# Reading an antibody interface on a RelE family toxin

The target is a RelE family toxin from Piscirickettsia, part of a type II toxin-antitoxin system. The site spans a strand near its N-terminus, neighbouring helices and a later strand with its adjoining loop.

Target sequence: MPTYELRFKKSAIKDLTKITKSLPKSKRRLLKEQIDSLSYNPQPENSKKLKGYDSLYRVNMDNYRVVYTIEKGCIYIIEVILVAHRGEVYKLLKQMKVT

The binder is an antibody Fv, and numbering runs sequentially along each chain.

Starting binder: VH: EVQLVQSGAEVKKPGASVKVSCKASGYTFTNYYMYWVRQAPGQGLEWIGEINPKNGNTNFNEKFKSRATLTVDTSTSTAYLELSSLRSEDTAVYYCARGSRLDYWGQGTLVTVSS VL: DIQMTQSPSSLSASVGDRVTITCKASQNVIKRLAWFQQKPGKAPKGLIYSASKLESGVPSRFSGSGSGTDFTLTISSLQPEDFATYYCQQYVLIELTFGQGTKVEIK

This is the structural model for those sequences.
């Protein structure tokens, strides 16, 4: 069965590290499992395409959002580009100059 | 069954180029990135680069970026690594492997660089 | 680049022993960590992916655990065919990196 290649921007790993340090152990595990599951299903029911961007999606995890691309023209690539609090996503995307 | 079959051993002089092939079977070739990894004698594993066989896009370890070329031929389900300006420290077994977790590996191709 | 550091570099053990190999990542790799077995003259063989999931056909005496930066491969009861070198690998970033290897020798 094909699976998606899940990869991360270096900045997204830094985001994730900071956020998981502030989370209870059980919520850290759930966040990691939610992210891992994207390699099997890149558009789960709790995902949404971000308005104003060509190929950006996000999934919800409590008050956090995992923002990722699905590589256009590639069947099996997902890049996590941002992990942030729900209220900060668009502000941070503008700062990253993401289209 | 998934198989990756590589071309045979090569002996090269410093400054030459080598081209290693990797023929895939048992899966849809364009559904998985192809990775290249090498192992010098008695040493560990070193990632060289990756190629998306659907569109030809590549990414390289910076160490090899100026000397390595990755290509595919989707009609034959074959991936190629070409390494130019060979040096003695490029002596290694070169492997192709499927997907970022490297779940299937070719048998390896020994490239020996000696004067 | 994410550096992967294995411990120990080598070990000697007897058939039937419990063997534990550790792998530490210099940065968070989440659970995107694989373990490989390599016998002399052979290509590496996948054992574990996603930190703890067994590859198809891998004996149940192999197990993996960990997340984030600290990971463990365990062989619950060492068999003669387990004499090999073991590598960890992160695949969280495009730039794949491997541990330096752990050679398991029969005592």
């Amino acid at each position: 069965m094909p699976t998606y290649e899940l990869r991360f921007k270096k900045s997204a790993i830094k985001d994730l590290t900071k956020i998981t340090k502030s989370l209870p152990k059980s919520k850290r595990r759930l966040l990691k499992e939610q992210i891992d599951s994207l390699s099997y299903n890149p558009q789960p029911e709790n995902s949404k395409k971000l308005k104003g961007y060509d190929s950006l999606y996000r999934v919800n995890m409590d008050n956090y959002r995992v923002v990722y691309t699905i590589e256009k023209g590639c069947i099996y690539i997902i890049e996590v580009i941002l992990v942030a609090h729900r209220g900060e996503v668009y502000k941070l995307l503008k700062q990253m100059k993401v289209t | 069954e998934v198989q990756l079959v590589q071309s045979g051993a090569e002996v090269k002089k410093p400054g030459a180029s080598v081209k290693v092939s990797c023929k895939a079977s048992g899966y849809t070739f364009t559904n998985y990135y192809m990775y290249w990894v090498r192992q010098a004698p008695g040493q560990g594993l070193e990632w060289i680069g990756e190629i998306n066989p659907k569109n030809g896009n590549t990414n390289f370890n910076e160490k090899f970026k100026s000397r390595a070329t990755l290509t595919v031929d989707t009609s034959t389900s074959t991936a190629y690594l070409e390494l130019s300006s060979l040096r003695s420290e490029d002596t290694a077994v070169y492997y192709c492997a499927r997907g970022s977790r490297l779940d299937y590996w070719g048998q390896g191709t020994l490239v020996t660089v000696s004067s | 680049d994410i550096q992967m550091t294995q411990s120990p570099s080598s070990l000697s053990a007897s058939v039937g022993d419990r063997v534990t190999i550790t792998c530490k990542a210099s940065q968070n790799v989440i659970k995107r960590l694989a373990w490989f077995q390599q016998k002399p003259g052979k290509a590496p063989k996948g054992l574990i992916y996603s930190a703890s999931k067994l590859e198809s056909g891998v004996p149940s005496r192999f197990s993996g655990s960990g997340s984030g930066t600290d990971f463990t491969l365990t062989i619950s009861s060492l068999q003669p065919e387990d004499f090999a070198t073991y590598y960890c690998q992160q695949y969280v970033l495009i730039e794949l990196t491997f541990g330096q290897g752990t050679k398991v020798e029969i005592k």

Nothing here has been made or tested in a laboratory, so every structure and outcome is a prediction.

At the start, the heavy chain meets the target's Glu5, Arg7 and Ile77, with heavy-chain Glu50 forming a salt bridge to Arg7. The light chain covers the target's Phe8 and the helical residues nearby. Each design is built on, and compared with, the best so far, called the working design.

## 1. Heavy-chain N59S and light-chain Y91R

Heavy-chain Asn59 grazes the target's Arg7, and light-chain Tyr91 grazes the target's Leu6. The form carrying N59S and Y91R is predicted to grip the target less tightly. It has no dependable pose to inspect, and the two effects cannot be separated. Both mutations are dropped.

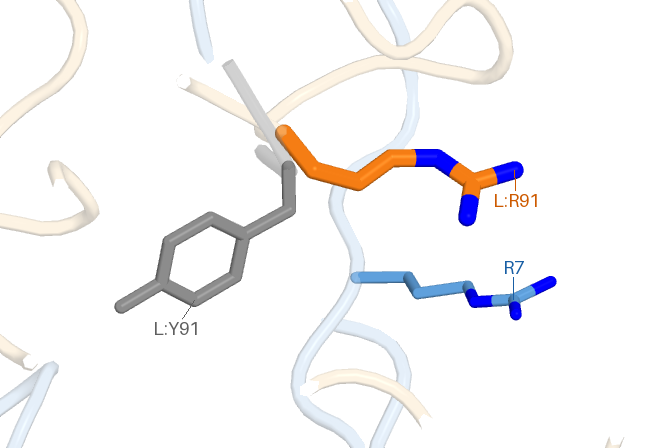
Light-chain Y91R near the target's Arg7, with the old side chain gray, the new one orange and target residues blue. Dashes in these pictures mark polar contacts in a single prediction; the text goes by what most predictions agree on, which may be fewer bonds.

## 2. Light-chain R32K

Light-chain Arg32, in CDR-L1, lies against the target's Leu6 and Phe8 and forms a salt bridge with Asp36. Adding R32K should make little difference to binding.

Lysine keeps only the Leu6 contact, and light-chain Ile30 loses the target's Lys32. A new hydrogen bond from heavy-chain Asn52 to the target's Glu71 may compensate. Arginine stays.

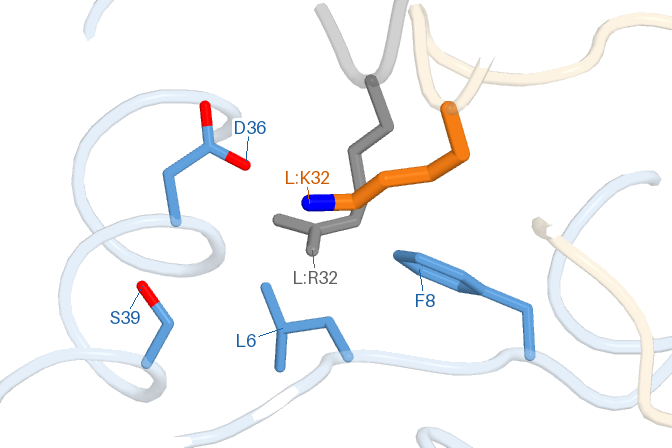
Light-chain R32K with the target's Leu6, Phe8 and Asp36.

## 3. Heavy-chain K54R and light-chain V92F

Heavy-chain Lys54 has no lasting contact with the target, while light-chain Val92, in CDR-L3, nestles against the target's Phe8 and Ile13. The likely effect of K54R with V92F is that binding gets much weaker.

No reliable pose emerges. A phenyl ring could crowd the space valine fills, but this pair cannot establish that. Neither mutation is kept.

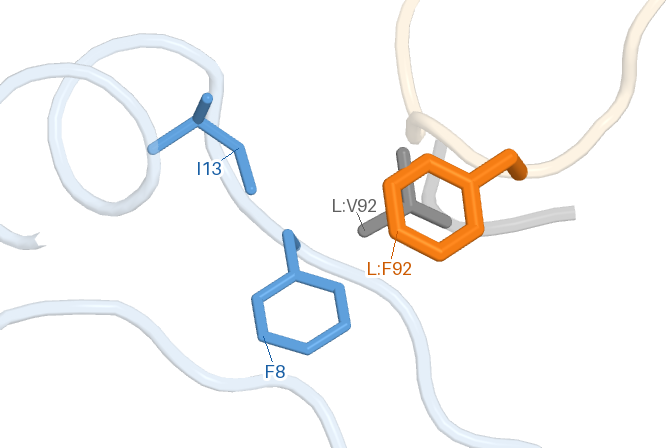
Light-chain V92F with the target's Phe8 and Ile13.

## 4. Heavy-chain N59A

N59A removes the amide from heavy-chain Asn59, the CDR-H2 residue that brushes the target's Arg7. Provided it is present, the binder's hold is expected to loosen.

The pose is uncertain, and so light an original contact does not explain the loss. Asparagine, which may help shape its own loop, stays.

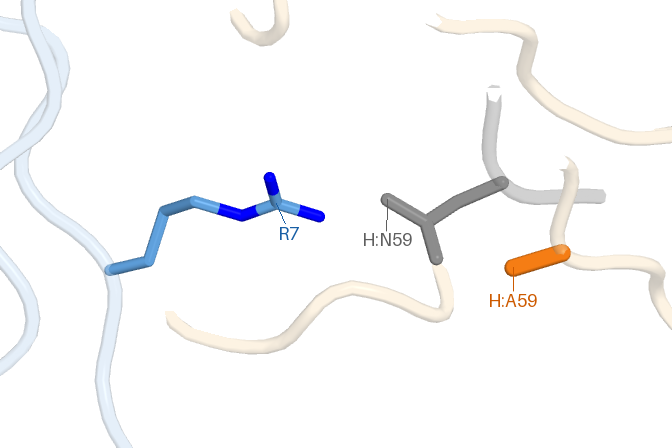
Heavy-chain N59A beside the target's Arg7.

## 5. Heavy-chain N31I

Heavy-chain Asn31, in CDR-H1, makes only glancing contact with the target's Ile75. N31I leaves the predicted hold far looser than the working design's.

The complex cannot be placed with confidence, so the cause is unclear. Isoleucine branches close to the backbone, which may sit awkwardly in this loop. The mutation is discarded.

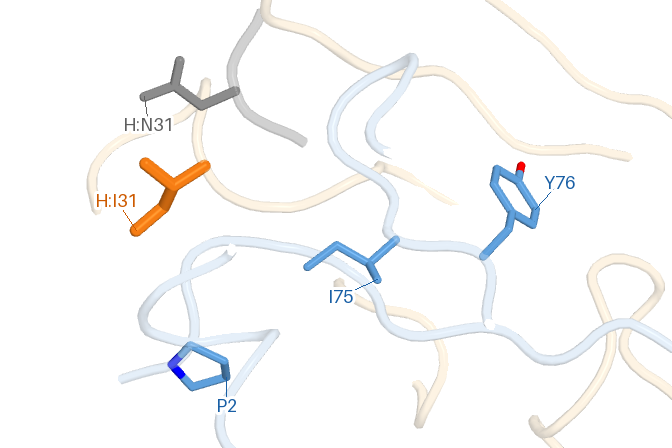
Heavy-chain N31I near the target's Pro2, Ile75 and Tyr76.

## 6. Light-chain K53R

Light-chain Lys53, in CDR-L2, hydrogen-bonds to the target's Tyr40. The K53R form is predicted to grip about as tightly as the working design.

Arginine keeps the charge but only skims Tyr40, suggesting that the hydrogen bond contributes little. Lysine stays.

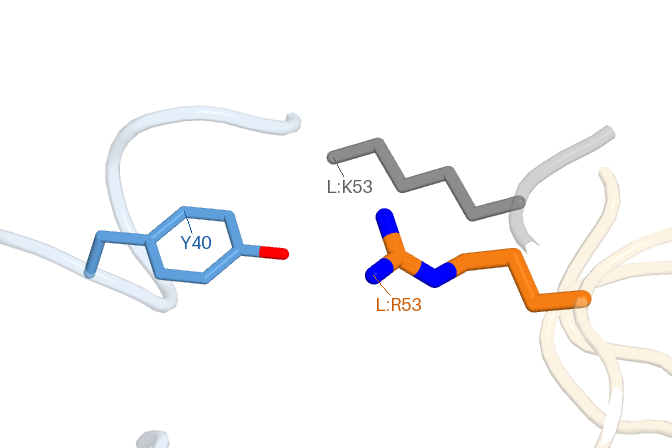
Light-chain K53R beside the target's Tyr40.

## 7. Heavy-chain Y33D

The ring of heavy-chain Tyr33, in CDR-H1, rests against the target's Arg7 and Ile77. Adding Y33D should make binding much weaker.

There is no trustworthy pose. Aspartate might seem a natural partner for Arg7, but it probably sacrifices a broad packing surface and brings negative charge near the target's Glu5. Tyrosine stays.

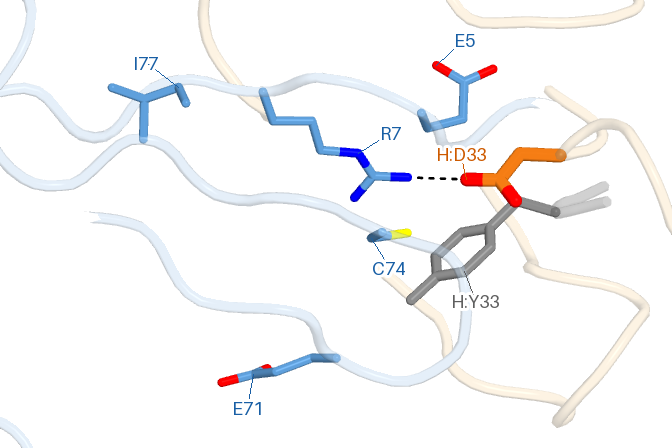
Heavy-chain Y33D with the target's Glu5, Arg7 and Ile77.

## 8. Heavy-chain T30S and light-chain V92L

Heavy-chain Thr30 brushes the target's Ile75, and light-chain Val92 sits against the target's Phe8 and Ile13. The likely effect of T30S with V92L is that binding gets much weaker.

The pose is again unresolved. Both designs that enlarge Val92 fare badly, hinting at limited room, although each carries a second mutation. The pair is dropped.

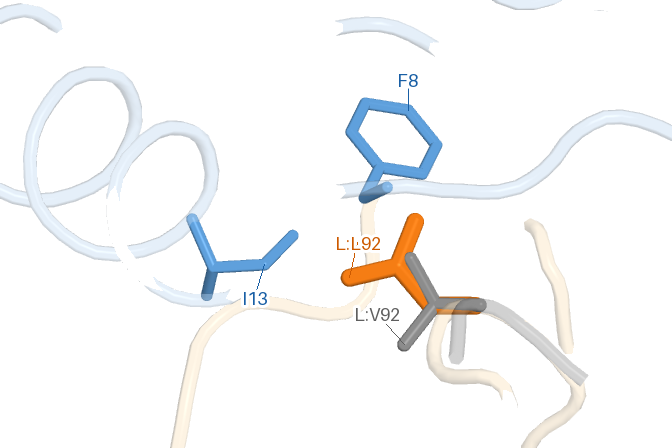
Light-chain V92L with the target's Phe8 and Ile13.

## 9. Light-chain I30M

Light-chain Ile30, in CDR-L1, fills a largely hydrophobic patch formed by the target's Phe8, Ile13, Leu16 and Lys32. With I30M present, the binder's hold is expected to stay about the same.

Methionine keeps all but Ile13, so the patch seems to accept different nonpolar shapes. Light-chain Asp1 gains a salt bridge to the target's Lys10, while light-chain Arg32 loses its bridge to the target's Asp36. The working design is unchanged.

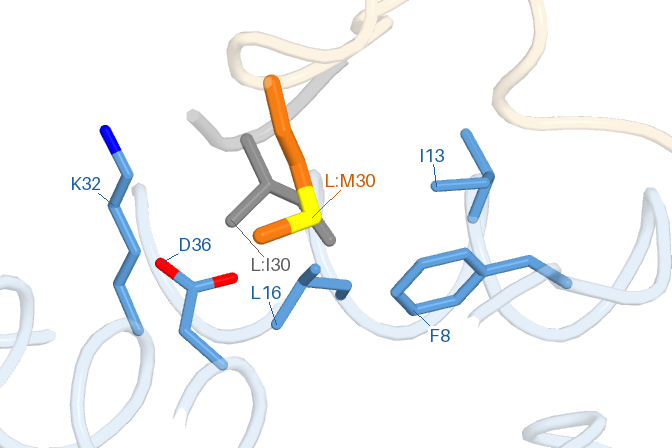
Light-chain I30M among the target's Phe8, Ile13, Leu16 and Lys32.

## 10. Light-chain I30L and K31W

Light-chain Ile30 occupies that same patch, while its neighbour Lys31 only grazes the target's Asp36. Together, I30L and K31W leave the predicted hold tighter.

The pose shifts. Leucine lies against the target's Phe8 and Leu16, while tryptophan spreads across Phe8, Lys32, Ile35 and Asp36 and hydrogen-bonds to Asp36. An indole offers both a broad nonpolar face and a hydrogen-bond donor, which plausibly suits this mixed surface, but neither mutation is tested alone. Both enter the working design, and later contacts start from this new pose.

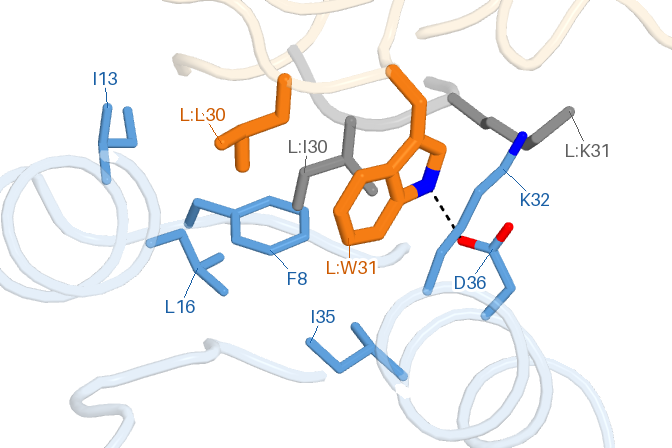
Light-chain I30L and K31W with the target's Phe8, Leu16, Lys32, Ile35 and Asp36.

## 11. Heavy-chain N31L

Heavy-chain Asn31 now rests against the target's Pro2. The N31L form is predicted to grip just about as tightly.

Leucine keeps that contact, and changes elsewhere seem to cancel. For example, light-chain Lys53 gains a salt bridge to the target's Asp36, while heavy-chain Tyr35 loses a hydrogen bond to the target's Arg7. The contrast with N31I could reflect either side-chain shape or the shifted pose. Asparagine stays.

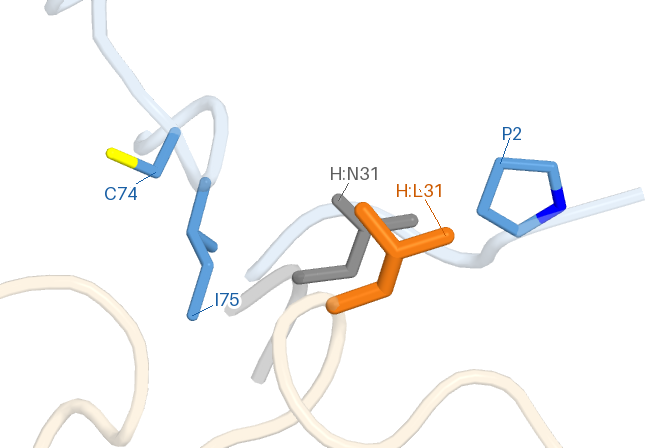
Heavy-chain N31L near the target's Pro2, Cys74 and Ile75.

## 12. Light-chain I94T

Light-chain Ile94, in CDR-L3, leans on the target's Arg7. Adding I94T should make binding tighter.

Threonine preserves the packing and adds a hydrogen bond to Arg7. It branches as isoleucine does but carries a hydroxyl, so it probably serves both the nonpolar stem and the polar tip of arginine. I94T joins the working design.

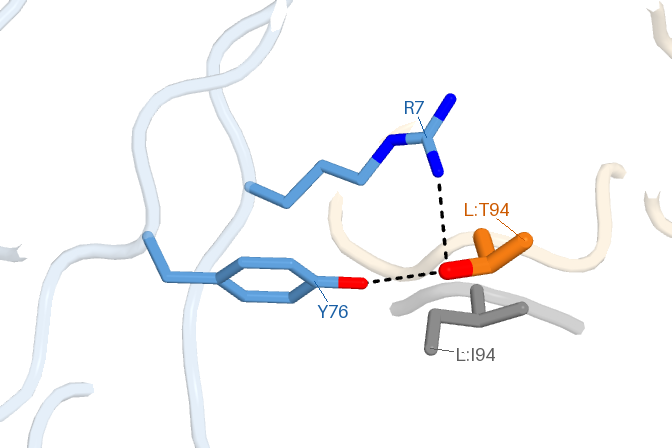
Light-chain I94T with the target's Arg7 and Tyr76.

## 13. Heavy-chain Y33R

In the current pose, heavy-chain Tyr33 lies over the target's Glu5, Gly73 and Cys74. The likely effect of Y33R is that binding gets weaker.

Arginine still touches Glu5 and hydrogen-bonds to the backbone of the target's Lys72, but it gives up Gly73 and Cys74 and brings positive charge close to the target's Arg7. Lost packing and repulsion probably outweigh the new bond. Tyrosine stays.

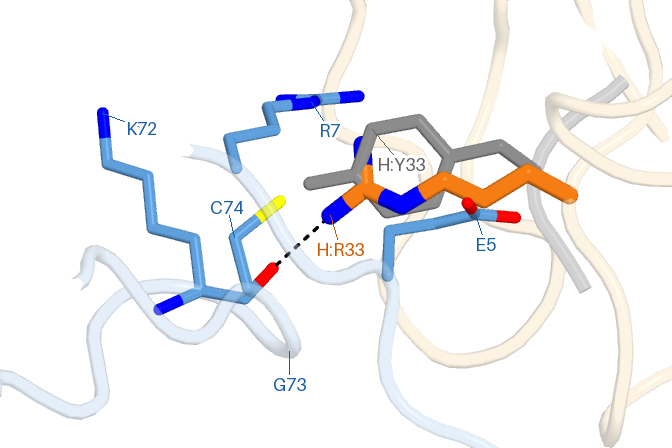
Heavy-chain Y33R with the target's Glu5, Arg7, Lys72, Gly73 and Cys74.

## 14. Heavy-chain S100A

Heavy-chain Ser100, in CDR-H3, hydrogen-bonds to the target's Glu5 through both its backbone and its side chain. Provided S100A is present, the binder's hold is expected to loosen.

Alanine retains only the backbone bond. Packing is rearranged elsewhere too, but the simplest reading is that the glutamate benefits from a side-chain donor. Serine stays.

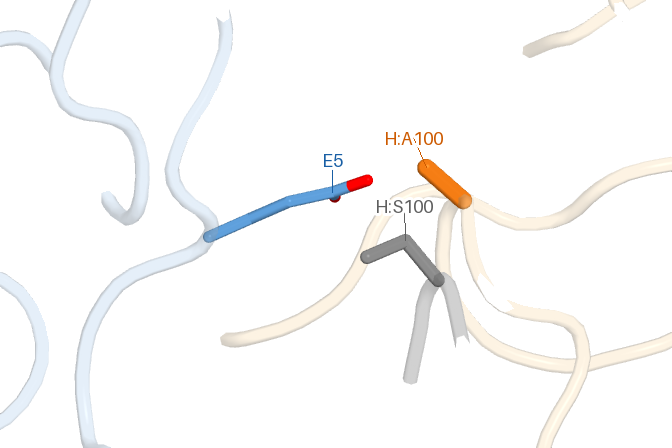
Heavy-chain S100A beside the target's Glu5.

## 15. Heavy-chain Y33E and S100N

Heavy-chain Tyr33 covers the target's Glu5, Gly73 and Cys74, and heavy-chain Ser100 hydrogen-bonds to Glu5. Y33E with S100N leaves the predicted hold looser.

Asparagine keeps the bonds to Glu5 and adds one to the backbone of the target's Leu6. The new glutamate forms a salt bridge with the target's Arg7 but sits near the like charge of Glu5, and light-chain Thr94 loses its hydrogen bond to Arg7. Either mutation could be responsible, though the result fits the idea that a charge at heavy-chain position 33 clashes with Glu5 or Arg7, whichever its sign. Neither is kept.

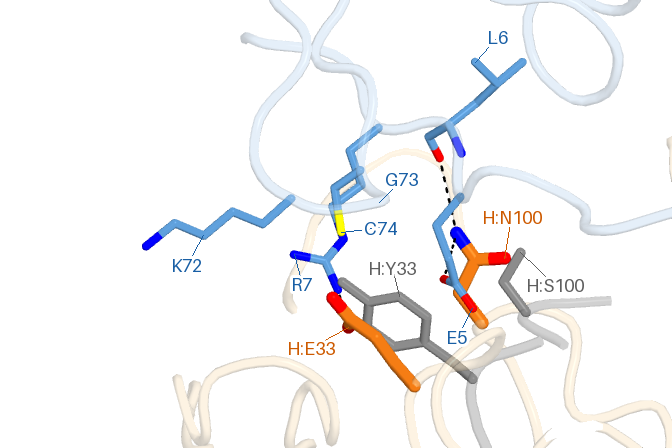
Heavy-chain Y33E and S100N with the target's Glu5, Leu6 and Arg7.

## 16. Heavy-chain K54R

Heavy-chain Lys54, in CDR-H2, now touches the target's Pro2. The K54R form is predicted to grip about as tightly as the working design.

Arginine keeps the contact, and heavy-chain Asn31 gains contacts with the target's Met1, to no clear benefit. This casts more suspicion on V92F in design 3, although the pose there was different. Lysine stays.

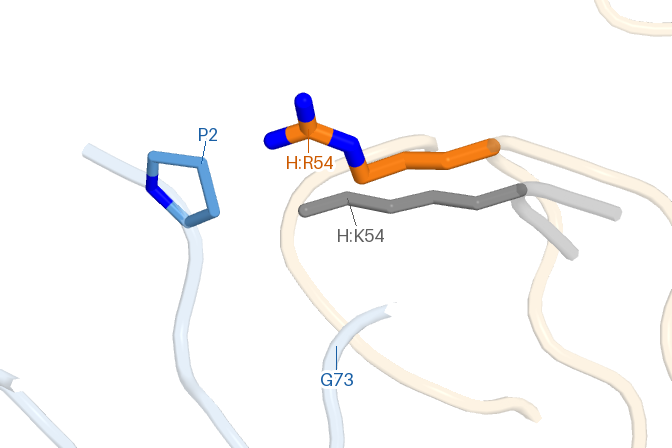
Heavy-chain K54R near the target's Pro2 and Gly73.

## 17. Heavy-chain Y33F

Y33F removes only the hydroxyl from heavy-chain Tyr33, whose ring covers the target's Glu5, Gly73 and Cys74. This mutation should make binding tighter.

Phenylalanine keeps those contacts. Heavy-chain Asn31 gains a hydrogen bond to the backbone of the target's Met1, and heavy-chain Asn57 comes to rest on the target's Lys72. The Met1 bond also appeared with K54R, so it is unlikely to explain the gain alone. The position seems to favor an uncharged ring, which may settle better without the hydroxyl. Y33F joins the working design.

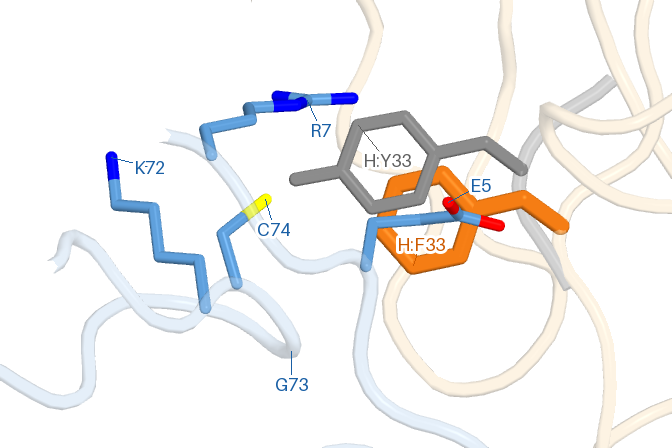
Heavy-chain Y33F with the target's Glu5, Gly73 and Cys74.

## 18. Light-chain T94D

Light-chain Thr94 lies against the target's Arg7 and hydrogen-bonds to it. The likely effect of T94D is that binding gets neither stronger nor weaker.

Aspartate forms a salt bridge with Arg7, and both touches and hydrogen-bonds to the target's Tyr76. Light-chain Leu93 also reaches Tyr76. The cost of stripping water from a charged group may offset these gains. Threonine stays.

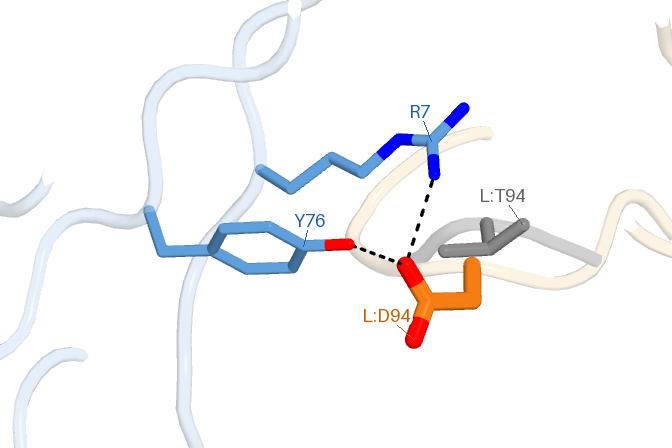
Light-chain T94D with the target's Arg7 and Tyr76.

## What this target wants from a binder

The best overall is design 17, carrying heavy-chain Y33F and light-chain I30L, K31W and I94T. It is predicted to bind far better than the starting binder, and its interface is modelled with confidence.

Final binder: VH: EVQLVQSGAEVKKPGASVKVSCKASGYTFTNYFMYWVRQAPGQGLEWIGEINPKNGNTNFNEKFKSRATLTVDTSTSTAYLELSSLRSEDTAVYYCARGSRLDYWGQGTLVTVSS VL: DIQMTQSPSSLSASVGDRVTITCKASQNVLWRLAWFQQKPGKAPKGLIYSASKLESGVPSRFSGSGSGTDFTLTISSLQPEDFATYYCQQYVLTELTFGQGTKVEIK

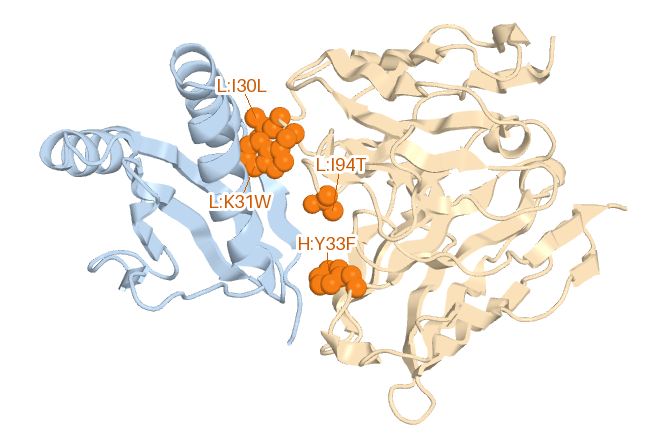
The final complex, with the target pale blue, the binder pale orange and side chains that differ from the start as orange spheres.

Along the target's N-terminal strand, the predictions favor well-placed polar partners. The target's Glu5 takes hydrogen bonds from heavy-chain Ser100. Its Arg7 is held by heavy-chain Glu50 and Tyr35 and by light-chain position 94, where a small polar residue, threonine or aspartate, is preferred. Next to both, heavy-chain position 33 does best with phenylalanine.

Around the target's Phe8 and the adjoining helices, the predictions favor nonpolar coverage, with an aliphatic residue at light-chain position 30 and tryptophan at 31, adopted as a pair. Light-chain Arg32 bridges to the target's Asp36, though lysine did about as well in the starting pose. Light-chain Val92 lies against Phe8 and pairs with its backbone.

The predictions argue against a charge at heavy-chain position 33, alanine at heavy-chain 100 or 59, and isoleucine at heavy-chain 31, at least in the starting pose. Less certainly, they argue against enlarging light-chain Val92. Swapping lysine and arginine changes little in the designs that isolate it, and a new salt bridge is no guarantee of a predicted gain.